Tuning a helical minibinder against a bacterial four helix bundle protein

The starting design is an 85-residue minibinder that lays its second and third helices against a helical face of its target, a four helix bundle protein from bacteria. Every structure and outcome here is computed, and nothing comes from measurement.

Target sequence: MEELSVITIAFEIYKKLLELNTKLDRKYRYSLGEQTIKSWTGCTEQLLLAKHAPKPLKASYLLKANSLAEMTSLHLRAILELKLVNETNVLKIQARLSEARRMTGGWLKSVQ

Starting design: HMSPEAKKKIKSYQKEIKKYVKKGEEAQRRGDPPEKVISYYQQGIEVLKELLKLLFKEENDDLAEKTFATLEPVQEKIDKLEAKL

In the middle of the interface, the binder's F56 rests on target L91, Q94 and A95, and its F68 on target K92 and A95. To one side, binder lysines K49, K53 and K57 meet a patch made of target R77, L80, E87 and T88. To the other, binder D61 and E65 gather around target S98.

The first trial is P33S, which leaves the ranking about where it was. This binder loop position makes no lasting contact with the target as either proline or serine. The starting design remains the baseline, the best design so far and the one each new trial builds on and is compared with.

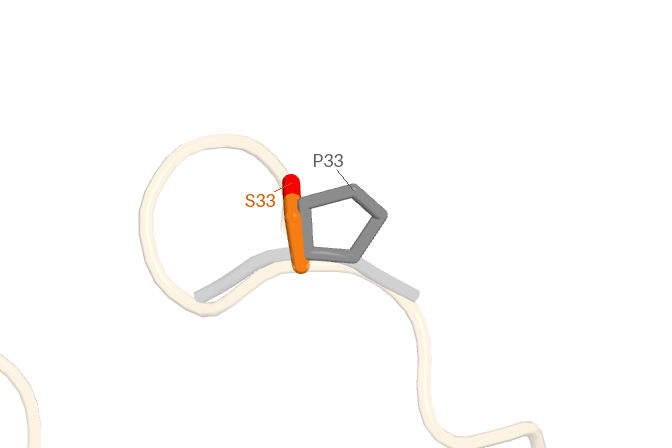
P33S, with the old side chain in gray and the new in orange; target residues, blue in close-ups, are too distant to appear here. Here and below, any dashes link polar atoms that lie close in one sampled model; the text counts only contacts that most of the models share.

Next comes K57E/D61S/E65Y, and the design ranks worse. The original residues touch target R77, S98 and E99, and binder E65 forms a salt bridge with target R102. The mutant cannot be placed reliably on the target, so its contacts are unknown and no single mutation can be blamed.

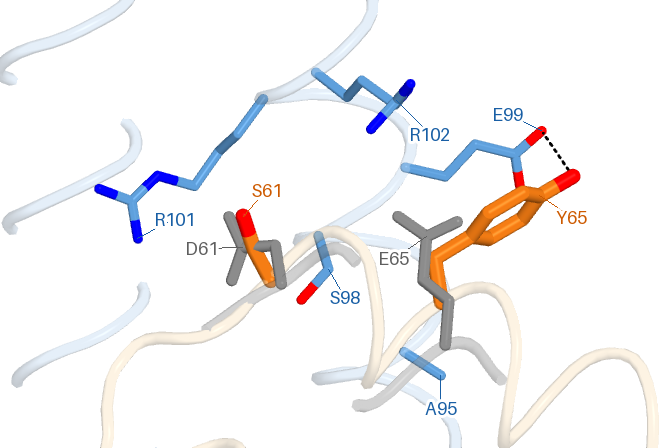
E65Y and D61S beside target A95, S98, E99, R101 and R102.

With F56Y, the design is expected to be a weaker binder. Tyrosine adds only a hydroxyl to the ring that sits on target L91, Q94 and A95, yet the binding arrangement becomes uncertain. A polar group may be hard to accommodate on this largely nonpolar patch.

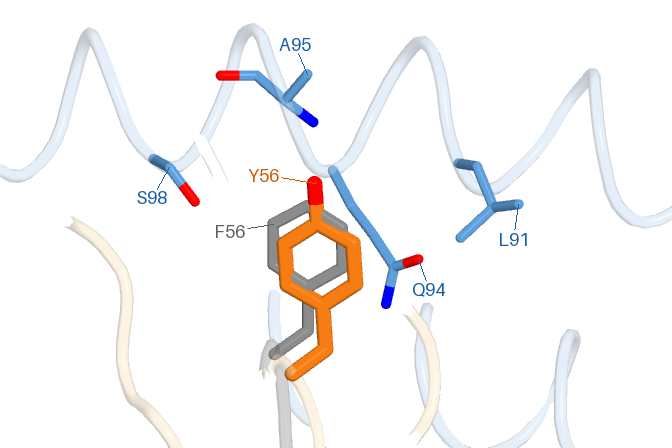
F56Y with target L91, Q94, A95 and S98.

F68R ranks lower. The phenylalanine lies against target K92 and A95, while the arginine version has no dependable pose. Giving up a hydrophobic ring and bringing positive charge near a target lysine could both contribute.

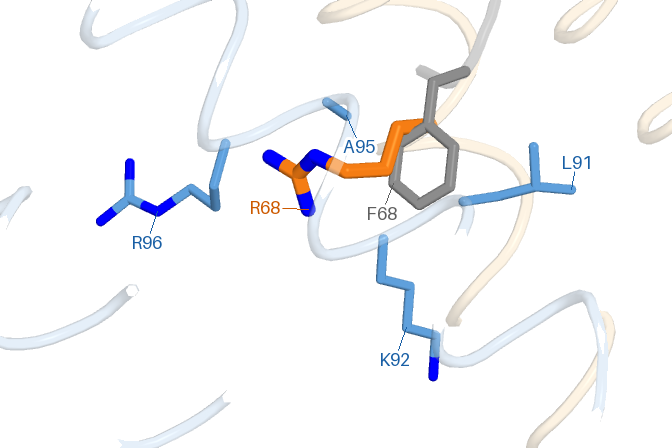
F68R with target L91, K92, A95 and R96.

The combination K53T/F56L/E65N ranks worse. It removes the charges that pair with target E87 and R102 and shrinks the side chain on target L91. With the new placement unclear, these losses cannot be weighed separately.

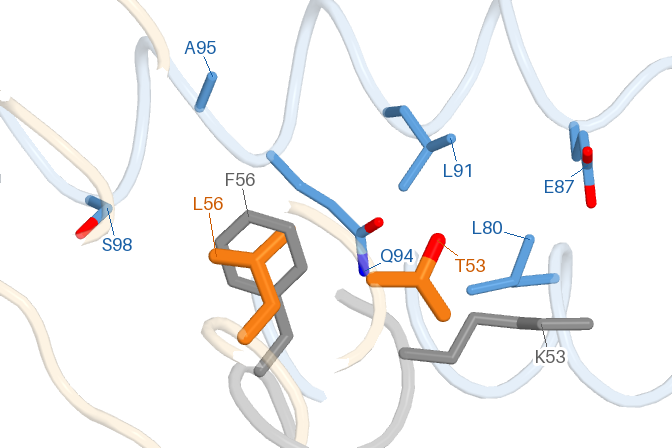
F56L and K53T near target L80, E87, L91, Q94 and A95.

E46T/K53Q/D61E is expected to be a weaker binder. Replacing binder E46 removes a negative charge near target E87, but replacing binder K53 gives up the salt bridge to that same glutamate, and the third mutation alters a residue resting on target S98. No trustworthy pose emerges to show which matters.

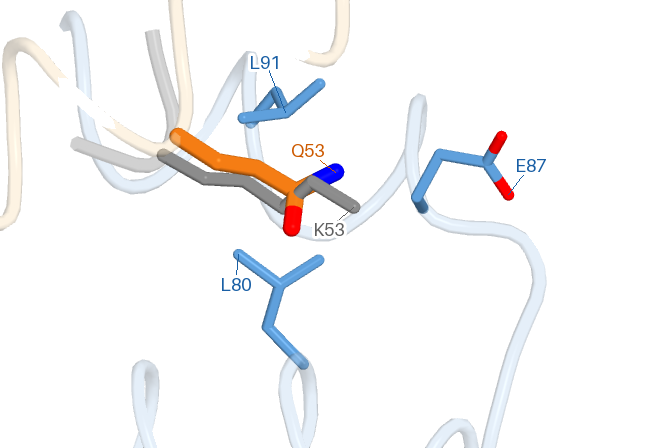
K53Q with target L80, E87 and L91.

On its own, F56N ranks lower, and the binder's position is again uncertain. A small polar amide probably cannot cover target L91 and A95 as the ring does. Together with the tyrosine result, this suggests a preference for a fully nonpolar side chain here.

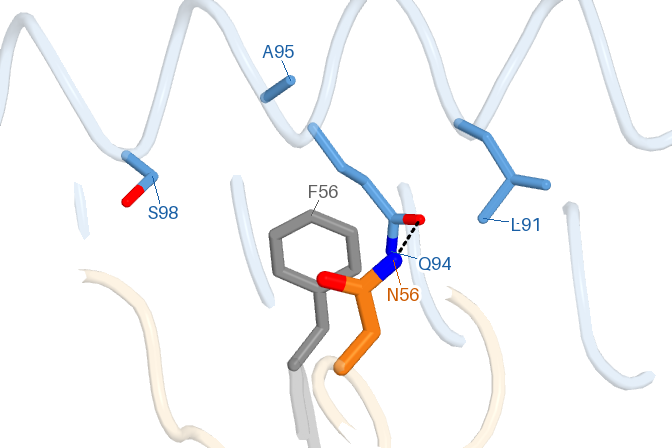
F56N facing target L91, Q94, A95 and S98.

E65I ranks far better and becomes the baseline. The glutamate hydrogen bonds to target S98 and pairs with R102, but also lies against the target's negatively charged E99. Isoleucine gives up the polar bonds and packs against all three. Nearby, binder E59 and D61 come into contact with target R101, the former through a salt bridge. A compact hydrophobic residue may suit the carbon-rich stems of the target's side chains, while avoiding having two acids side by side.

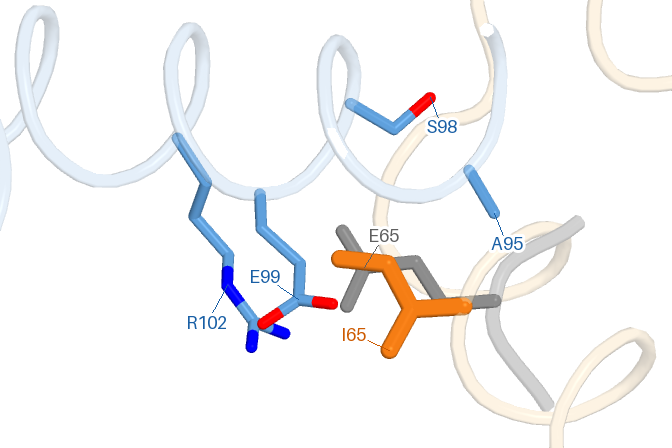
E65I among target A95, S98, E99 and R102.

Adding E59Q/F68M/P73K gives what is expected to be a stronger binder, and all three mutations carry forward. In the binder's loop, E59 pairs with target R101 but sits near the like charge of target E70, whereas neutral glutamine hydrogen bonds to both. Binder M68 keeps the phenylalanine's contacts with target K92 and A95 and also reaches L91. Binder position 73 has no steady contact before or after. The first two mutations offer plausible explanations, but neither is tested alone.

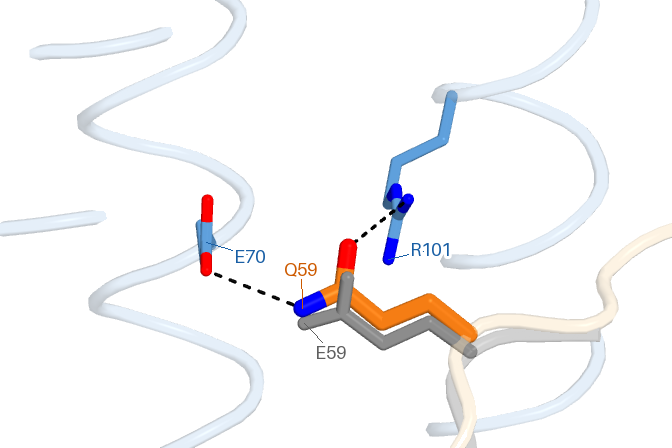
E59Q with target E70 and R101.

With K53R, the design ranks worse. Arginine keeps both the packing on target L80 and the salt bridge to E87, so its own contacts do not explain the drop. Elsewhere, binder K49 loses its bridge to target E87 and binder Q59 stops packing against target R101, so the bulkier group may unsettle other contacts.

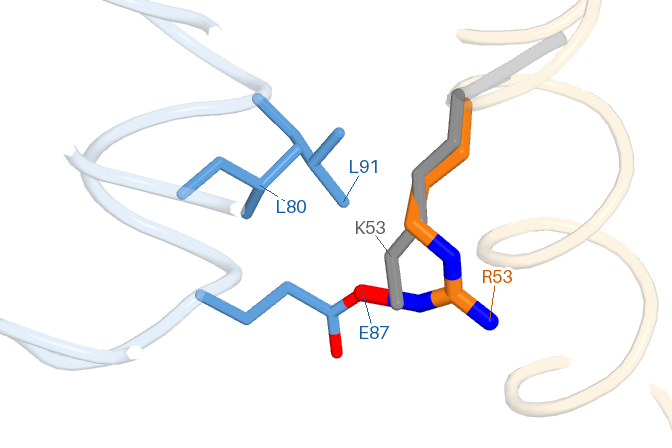
K53R beside target L80, E87 and L91.

F56N/D62E/I65K is expected to be a far weaker binder. The asparagine hydrogen bonds to target Q94 and the backbone of L91, but loses the ring's packing on L91 and A95. Binder D62 has a salt bridge to target R102 that the glutamate does not keep, and lysine at binder position 65 holds none of the isoleucine's contacts. Binder D61 picks up target R102, while contacts with target E70, R77 and T88 fall away. Lost hydrophobic packing is a likely cause, though the mutations cannot be separated.

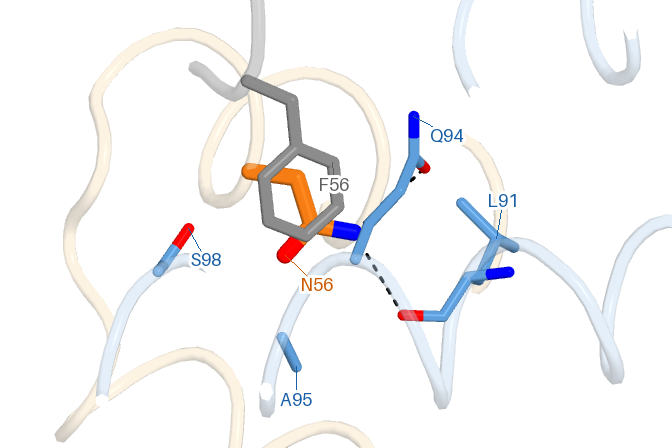
F56N alongside target L91, Q94, A95 and S98.

K57R ranks about the same, and the baseline keeps its lysine. Either residue leans on target R77. Arginine brings like charges close together there, and binder K49 loses its salt bridge to target E87, with no clear net effect.

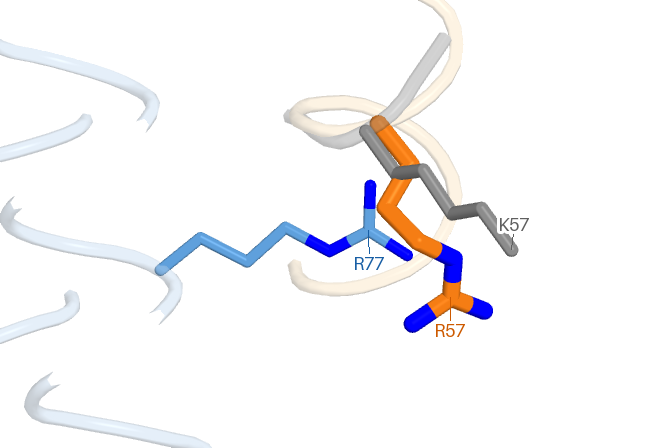
K57R next to target R77.

The charge reversal K49E ranks lower. Glutamate still hydrogen bonds to target T88 and touches L91, but it presents a negative charge to target E87, where lysine forms a salt bridge. Turning attraction into repulsion is the likely cost.

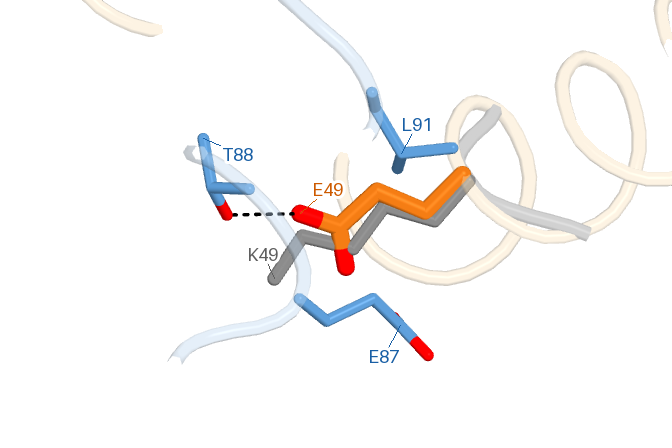
K49E with target E87, T88 and L91.

At the same position, K49I ranks far worse. Isoleucine retains only the contact with target L91, losing both the salt bridge to E87 and the hydrogen bond to T88. Since glutamate keeps that hydrogen bond and suffers less, the site seems to favor a long side chain with a polar tip.

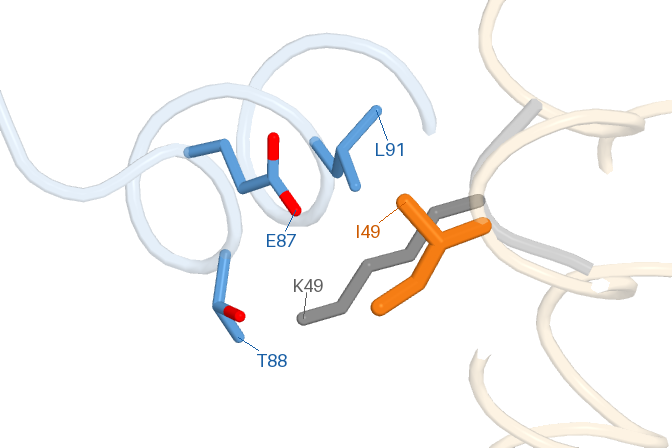
K49I with target E87, T88 and L91.

L71F ranks higher and joins the baseline. The leucine, on the binder's third helix, makes no steady contact, while the larger phenylalanine reaches target T88. Binder K49 loses its hydrogen bond to that threonine, but the new packing appears to more than compensate.

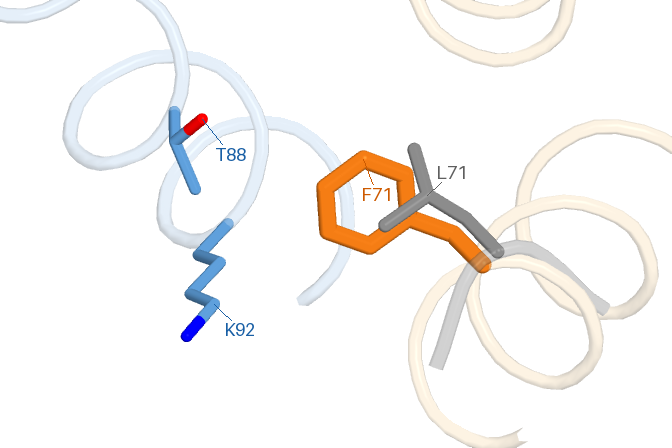
L71F near target T88 and K92.

The trial of D61Y yields a design expected to be a weaker binder. In the baseline, the aspartate hydrogen bonds to target S98 and forms a salt bridge with R101. Tyrosine touches both, reaches target R102 and hydrogen bonds to R101, but gives up the charge pair and the bond to the serine. Beside these arginines, negative charge seems worth more than extra surface.

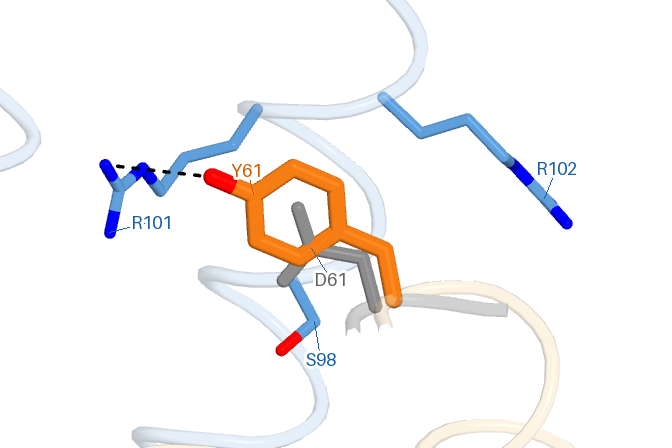
D61Y with target S98, R101 and R102.

I65Y ranks far lower. Where isoleucine nestles against target S98, E99 and R102, tyrosine touches only E99, and binder M68 loses contact with target L91. The ring is probably too bulky for this spot.

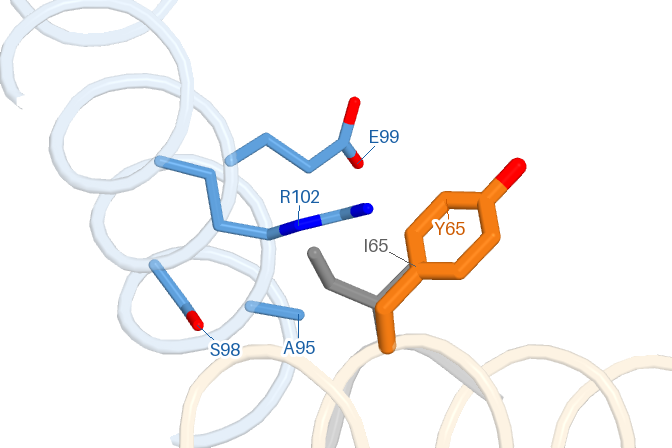
I65Y among target A95, S98, E99 and R102.

With M68I, the design ranks worse. Methionine spans target L91, K92 and A95, whereas isoleucine meets only A95, and binder L52 also loses its contact with target L91. Both side chains are hydrophobic, so the difference likely lies in methionine's reach and flexibility.

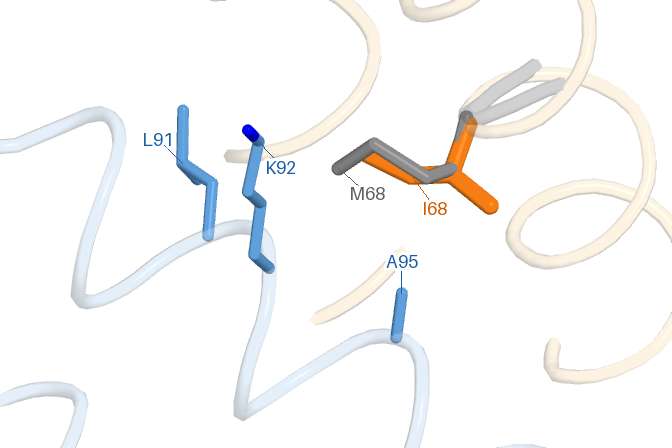
M68I with target L91, K92 and A95.

The best design overall carries E59Q/E65I/F68M/L71F/P73K. It ranks far better than the starting design, and its interface is predicted with confidence.

Final design: HMSPEAKKKIKSYQKEIKKYVKKGEEAQRRGDPPEKVISYYQQGIEVLKELLKLLFKEQNDDLAIKTMATFEKVQEKIDKLEAKL

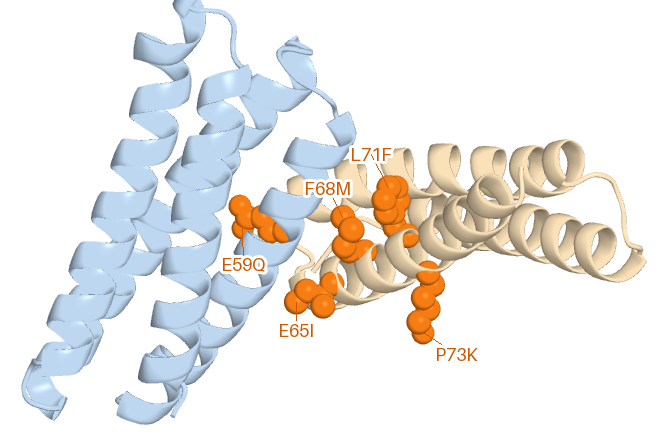
The final complex, with the target in pale blue, the binder in pale orange and the side chains that differ from the start as orange spheres.

Against this target, the predictions favor a hydrophobic strip along the target helix running from T88 to R102, with a particular shape at each binder position. That means phenylalanine at 56 over target L91 and A95, compact isoleucine at 65 against target S98, E99 and R102, and phenylalanine at 71 to reach target T88. At binder position 68, a long nonpolar residue such as methionine does better than a short branched one.

Around that strip, they favor matched polar groups: binder lysines at 49 and 53 facing target E87, and aspartate at 61 facing target R101. Binder Q59, bridging target E70 and R101, and binder D62, paired with target R102, fit this pattern, though neither is tested in isolation. On the binder, the predictions argue against polar groups at 56, tyrosine at 61 or 65, arginine at 53 or 68, and either an acid or a short hydrophobic side chain at 49.